# Reshaping a minibinder against an olive γ-glutamylcyclotransferase

The target is a glutathione-specific γ-glutamylcyclotransferase from Olea europaea subsp. europaea: MAMWVFGYGSLIWKAGFHFDDRLVGFIKDYRRVFYQGSTDHRGTPEYPGRTVTLEPAEGEVCWGVAYKIIRKEDQEAALEHLEVREKQYDMKAYLDFFTEPTATTPAISNVLVYIASADKKLNKNYLGPASFEEIAELFTQKAPQDQTGIIFLNLKLHLFK

The starting binder has 94 residues: LKLDPNKGKISLEEAIDFLAEAVPEDVETFIIMAEVKLGGISEELKKRIKENPEKYKKKVLEDYIIKHSMNPEDVENGVISQAELISLTIAFMQ

Modelled complex:
């Protein structure tokens, strides 16, 4: 049986594992938020970056990409990759995925979704809400020169020319 | 274009140009991202993006700003703060 994995952040365009097909669509009753901290890819323990997670939001939808993985070897490799990549995303959910805005029947059942919980007891890297000014300031900071504080600029463009 | 999150507002035209430089150059990748960030796009718009990426990528990015800005009065007046533009760029790429 094929496994389907839902990407709503960088997984949309950087899978990092073999997949056999992909579909654009959405899950229901969740919204995308930038409340999750990143201490090794987008920041440090002292200056954590921010990355996307999901929170429940009745009546809302979250668009993303579902990746199909057919072979068991490929499924195991993808899970191993995702467990490392998403290890700070402490929840796994299996949700319905839709491709048509008016559909009441899912196109795919049981897509695997990694979620960072909003409970600091379960997820020590949960930062919670921030203004867009705070997020922008973090992403425009230069990396410190020493080894203890690295802040990564995640934009492709020159923000301070 | 030089951005500073502590500075004021820029025109939407400048903001769209900044976003266009930040997003993937690959057209098929951009179409997937556009579908995700706009909540679906028509087959006609996908065709137009493939045929004239320079023009229609900017149209998509304008629609993205309009849909997602937390300051719709600014956007209606043809401006956006530099902090918000940076945040929207990050949100488009993640």
């Amino acid at each position: 049986m094929a496994m389907w994995v839902f990407g709503y952040g960088s997984l949309i365009w950087k899978a990092g594992f073999h997949f056999d097909d992909r579909l654009v669509g959405f899950i229901k009753d969740y919204r995308r938020v930038f409340y999750q901290g990143s201490t090794d890819h987008r920041g440090t323990p002292e200056y954590p970056g921010r990355t996307v997670t999901l929170e429940p939001a009745e009546g809302e939808v979250c668009w993303g990409v579902a990746y199909k993985i057919i072979r068991k070897e490929d499924q195991e490799a993808a899970l191993e990759h995702l467990e490392v990549r998403e290890k700070q995303y402490d929840m796994k959910a299996y949700l319905d995925f839709f491709t048509e805005p008016t559909a009441t029947t899912p196109a795919i059942s049981n897509v695997l979704v990694y979620i960072a919980s909003a409970d600091k007891k379960l997820n020590k890297n949960y930062l919670g809400p921030a203004s867009f000014e705070e997020i922008a300031e973090l992403f425009t900071q230069k990396a410190p020169q020493d080894q203890t504080g690295i802040i990564f600029l995640n934009l492709k463009l020159h923000l301070f020319k | 274009l030089k951005l500073d999150p502590n500075k004021g507002k820029i025109s939407l035209e400048e903001a769209i140009d900044f976003l266009a430089e930040a997003v993937p150059e690959d057209v098929e990748t951009f179409i997937i991202m556009a579908e995700v960030k706009l909540g679906g796009i028509s087959e006609e718009l996908k065709k137009r993006i493939k045929e004239n990426p320079e023009k229609y990528k900017k149209k998509v990015l304008e629609d993205y700003i309009i849909k997602h800005s937390m300051n719709p009065e600014d956007v209606e007046n043809g401006v956006i703060s530099q902090a918000e533009l940076i945040s929207l760029t990050i949100a488009f790429m993640q």

The site is largely hydrophobic. The binder's second helix meets target Ile12, Trp13, Val24 and Trp63, while its sixth lies against target Phe34, Phe132, Ala136, Phe139 and Leu155. Every structure and outcome here comes from a prediction model, and none was measured. Each mutant is compared with the baseline, the best design so far.

## Mutant 1

Threonine in place of Ile86 and valine in place of Ile90 are together predicted to be deleterious. Thr86 keeps target Ala136 but loses Thr140, while Val90 retains Phe139 and adds Phe34. Smaller side chains may fill this surface less well.

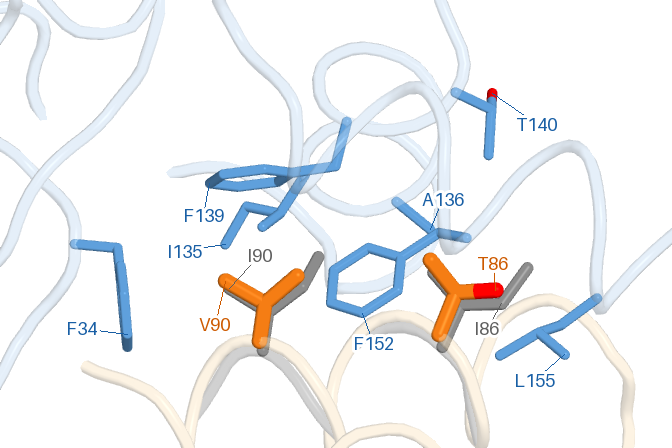
Binder Thr86 and Val90 near target Phe34, Ala136, Phe139 and Thr140, with old side chains gray, new ones orange and target residues blue. These views use one predicted model apiece and draw its polar contacts as dashes; some don't hold up in repeat predictions, and the text doesn't count them.

## Mutant 2

With aspartate in place of Glu84 and isoleucine in place of Ala91, the design ranks far worse. Ile91 gains target Phe132, but the shorter Asp84 loses that ring, as does binder Ala83. Added bulk at 91 may displace the helix.

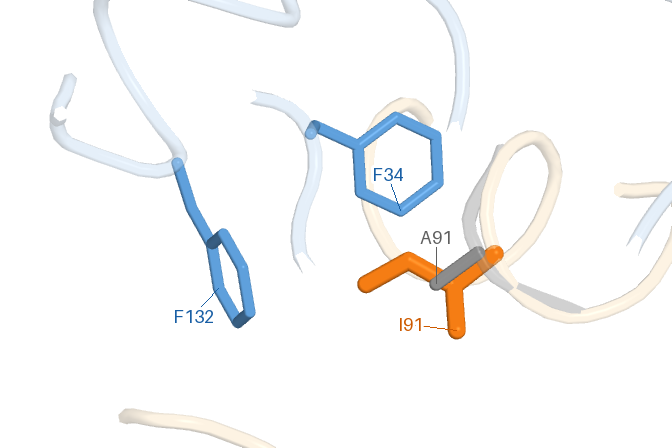
Isoleucine in place of binder Ala91, beside target Phe34 and Phe132.

## Mutant 3

Valine in place of Leu3, isoleucine in place of Val36 and tyrosine in place of Ala83 make binding much less likely, by the model. No reliable placement emerges. Val36 had nestled against target Ile12, Trp63 and Gly64, and Ala83 against Phe132 and Glu133, so crowding at either is plausible.

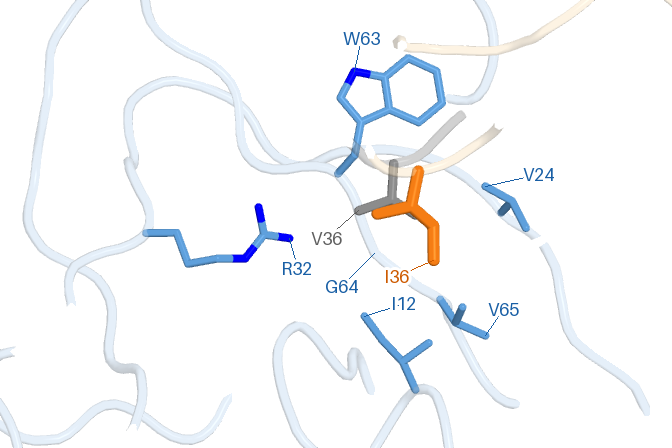
Isoleucine in place of binder Val36, among target Ile12, Trp63 and Gly64.

## Mutant 4

Lysine in place of Ser87 is computed to be strongly unfavorable. It still touches target Phe132, but binder Met70 loses that ring and Ile86 loses target Thr140. A long, charged side chain probably fits poorly here.

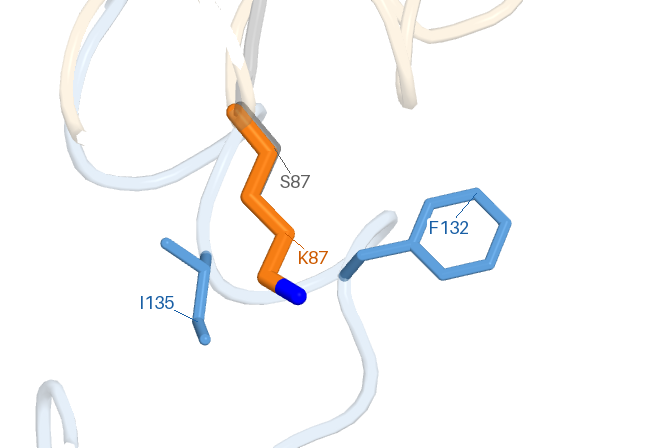
Lysine in place of binder Ser87, near target Phe132 and Ile135.

## Mutant 5

Lysine in place of Ile90 comes out behind in the prediction. It trades target Phe139 for Phe34, Ile135 and Leu159 and hydrogen-bonds to the Arg50 backbone, while binder Gln94 loses its bonds to target Arg50 and Thr51. A positive charge in hydrophobic surroundings, close to target Arg42, is a likely cost.

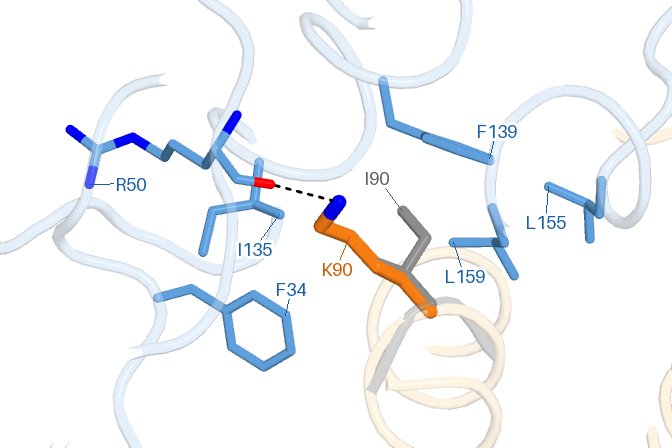
Lysine in place of binder Ile90, among target Phe34, Arg50, Ile135 and Phe139.

## Mutant 6

Lysine in place of Ala83 with glycine in place of Ser87 ranks better, and both enter the baseline. Lys83 leaves target Phe132, lies along Glu133 and Thr140, and forms a salt bridge with Glu137. Gly87 only grazes the target, and binder Ile86 now reaches target Phe139. Charge pairing or a closer helix approach could explain the gain.

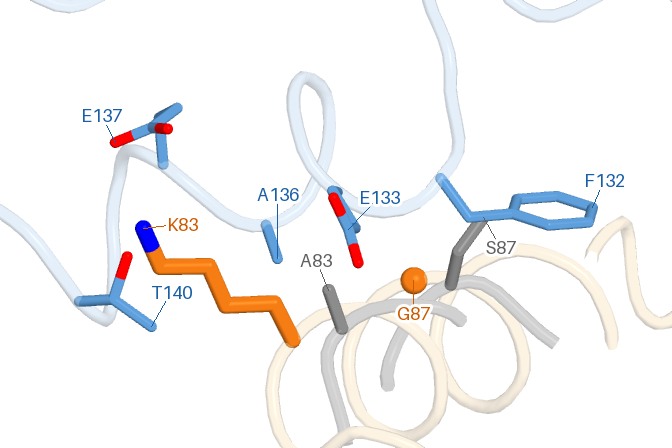
Binder Lys83 and Gly87, facing target Phe132, Glu133, Glu137 and Thr140.

## Mutant 7

With leucine in place of Ala22, the binder is less likely to bind, by the model. Alanine only brushed target Leu159 and Phe160; leucine rests on Lys156 and Phe160. Binder Met93 loses its packing on target Trp13, which may outweigh that gain.

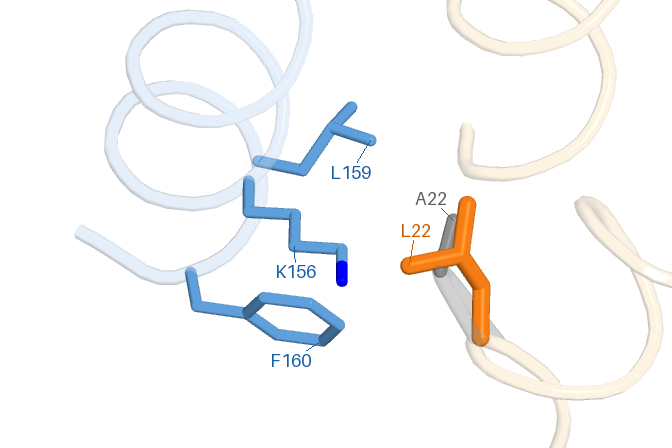
Leucine in place of binder Ala22, near target Lys156, Leu159 and Phe160.

## Mutant 8

Alanine in place of Val36, histidine in place of Ala91 and phenylalanine in place of Met93 fall far behind in the prediction. Ala36 no longer reaches target Trp63, and Phe93 gives up Phe160. His91 adds a backbone hydrogen bond to target Arg32, evidently too little to compensate.

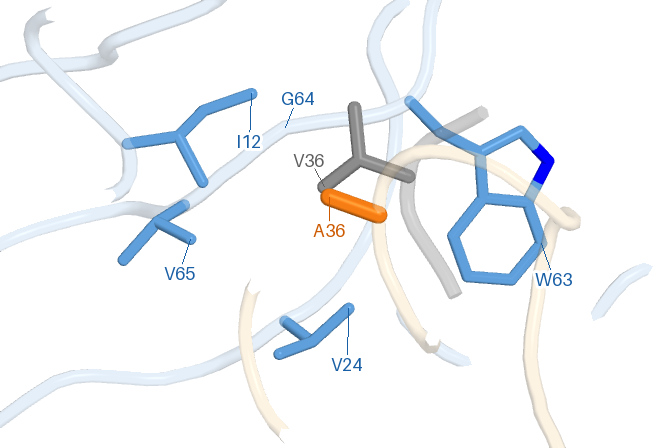
Alanine in place of binder Val36, beside target Ile12, Trp63 and Gly64.

## Mutant 9

Glutamate in place of Met70 is predicted to be beneficial and joins the baseline. It keeps methionine's contacts with target Ser131 and Phe132 and adds a hydrogen bond to the Phe132 backbone. A target helix begins here, so the carboxylate probably caps an exposed backbone amide.

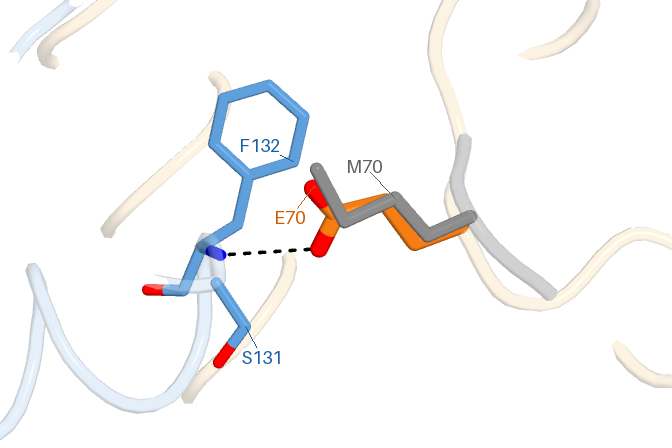
Glutamate in place of binder Met70, at target Ser131 and Phe132.

## Mutant 10

Arginine in place of Lys2, methionine in place of Ile90 and arginine in place of Ala91 rank worse. Arg2 stays peripheral, Met90 exchanges target Leu155 for Leu159, and Arg91 keeps Phe34 and Phe132. Binder Glu70 loses its contacts, hydrogen bond included, which may be the main cost.

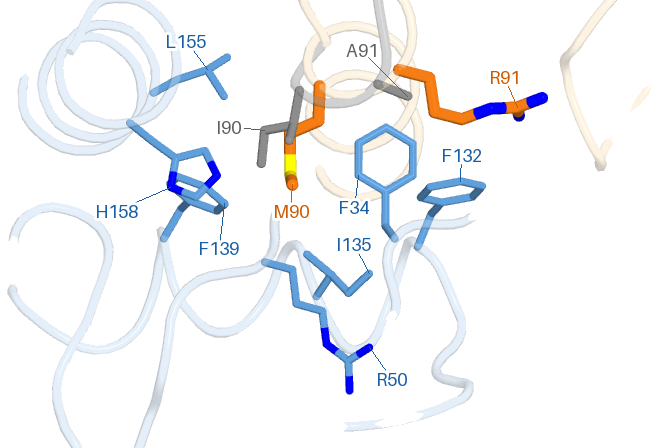
Binder Met90 and Arg91, near target Phe34, Phe132, Phe139 and Leu155.

## Mutant 11

Glutamate in place of Gly39 is predicted to be neutral, so the baseline stands. It lies against target Trp63, which glycine scarcely touched, but the extra contact brings no clear benefit.

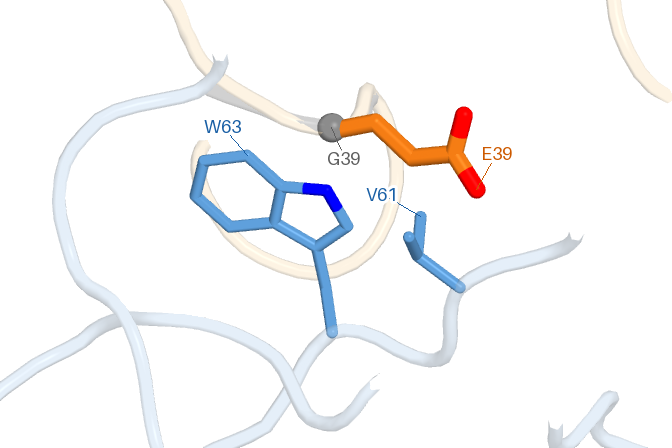
Glutamate in place of binder Gly39, beside target Val61 and Trp63.

## Mutant 12

Valine in place of Pro5, glutamine in place of Ile86 and aspartate in place of Leu88 are computed to be very unfavorable. Val5 makes no lasting contact, Gln86 loses target Phe139 and Leu155, and Asp88 leaves Phe132. The binder shifts, plausibly because polar groups cannot hold this hydrophobic face.

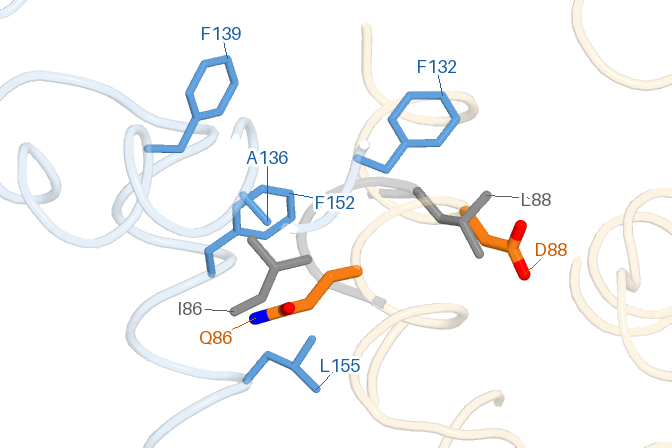
Binder Gln86 and Asp88, near target Phe132, Ala136, Phe139 and Leu155.

## Mutant 13

The model puts lysine in place of Pro24, with glutamine in place of both Leu88 and Ile90, behind the baseline. Lys24 and binder Thr29 both lose target Trp13. Gln88 retains target Phe132, but Gln90 keeps only Phe139, shedding Ile135 and Leu155. Thinner hydrophobic packing is the likely cause.

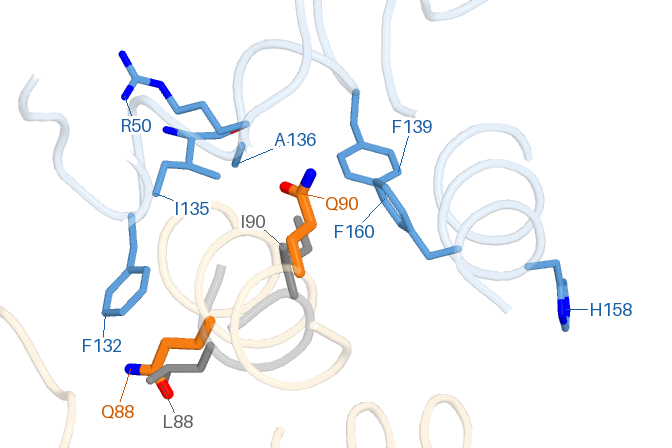
Binder Gln88 and Gln90, near target Phe132, Ile135 and Phe139.

## Mutant 14

Leucine in place of Val36 and lysine in place of Ile86 rank much worse, and the model cannot dock the mutant with confidence. Leucine may fit poorly against target Ile12, Trp63 and Gly64, while lysine would bring charge to Ala136, Phe139 and Leu155. Either could be responsible.

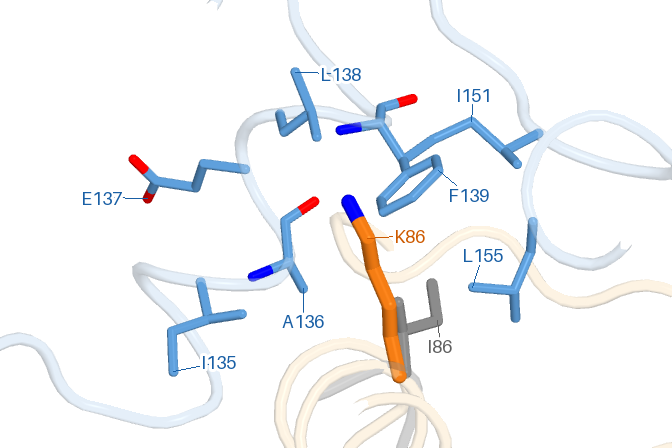
Lysine in place of binder Ile86, overlaid on the earlier pose near target Ala136, Phe139 and Leu155.

## Mutant 15

Serine in place of Glu35, aspartate in place of Glu84 and leucine in place of Ala91 are predicted to be strongly deleterious. Ser35 keeps target Val24, and Leu91 keeps Phe34 and Phe132. However, Asp84 hardly reaches Phe132, and binder Ile90 loses target Ile135. As in mutant 2, shortening 84 and enlarging 91 cannot be separated.

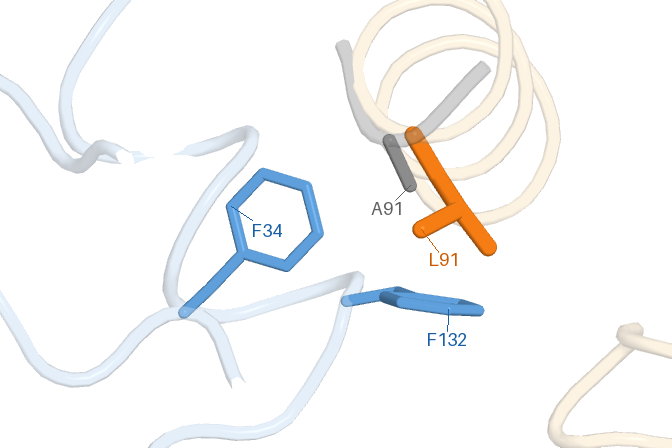
Leucine in place of binder Ala91, beside target Phe34 and Phe132.

## Mutant 16

Glutamate in place of Leu1 with phenylalanine in place of Met93 is computed to be unfavorable. Position 1 loses a marginal touch on target Phe152. Phe93 loses target Phe160 and the backbone hydrogen bond to Trp13, suggesting that flexible methionine fits better than a rigid ring.

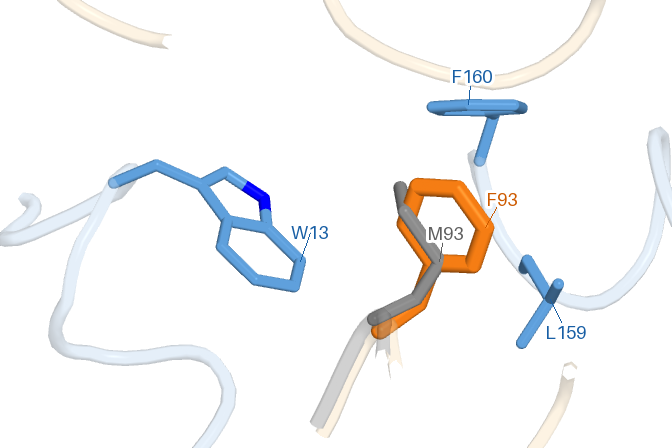
Phenylalanine in place of binder Met93, among target Trp13, Leu159 and Phe160.

## Mutant 17

Phenylalanine in place of Leu1 and methionine in place of Ala91 lower the modelled likelihood of binding. Phe1 settles on target Phe152, and Met91 touches the same two phenylalanines as alanine did. Binder Ile90 again loses target Ile135, hinting that bulk at 91 disturbs its neighbor.

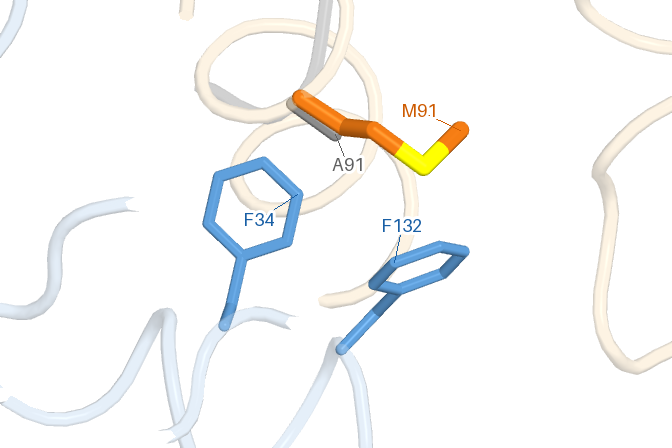
Methionine in place of binder Ala91, beside target Phe34 and Phe132.

## Mutant 18

Leucine in place of Ala22, histidine in place of Lys37 and glutamate in place of Gly39 come out ahead in the prediction, and all are kept. Leu22 now lies on target Phe152, Leu155 and Lys156, and Glu39 on Trp63. His37 removes a positive charge from beside target Arg32, probably easing repulsion. Leu22 alone ranked worse on an earlier baseline and Glu39 alone was neutral, but His37 is never tested alone, so the gain belongs to the combination.

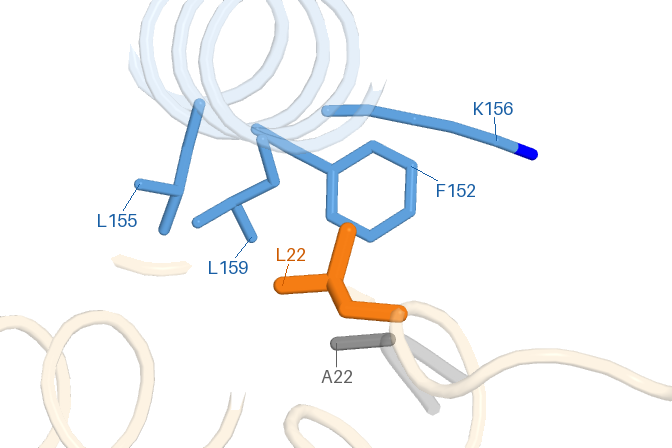
Leucine in place of binder Ala22, against target Phe152, Leu155 and Lys156.

## What the target wants

Mutant 18 is the best design overall, ranking far above the start with a confidently predicted interface: LKLDPNKGKISLEEAIDFLAELVPEDVETFIIMAEVHLEGISEELKKRIKENPEKYKKKVLEDYIIKHSENPEDVENGVISQKELIGLTIAFMQ

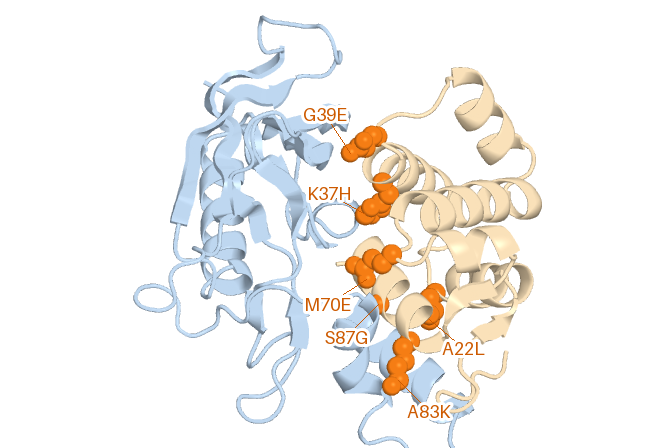
The final complex, target pale blue and binder pale orange, with side chains that differ from the start as orange spheres.

The predictions favor a hydrophobic core on the binder's sixth helix: Ile86 and Ile90 against target Phe139 and Leu155, Leu88 on Phe132, and Met93 among Trp13, Leu159 and Phe160. On the second helix they favor Val36 against target Ile12, Trp63 and Gly64. Binder positions 87 and 91 appear best kept small, although the evidence at 36, 86, 88, 91 and 93 comes only from combined replacements.

At the rim, the model favors binder Glu70 bonded to the target Phe132 backbone and, within combinations, Lys83 near target Glu133 and Glu137, Leu22 on Phe152 and Leu155, and histidine over lysine at 37, beside Arg32. It argues against polar or charged side chains at binder positions 86 and 90, lysine at 87, shortening Glu84, and new contacts that come at the expense of the core.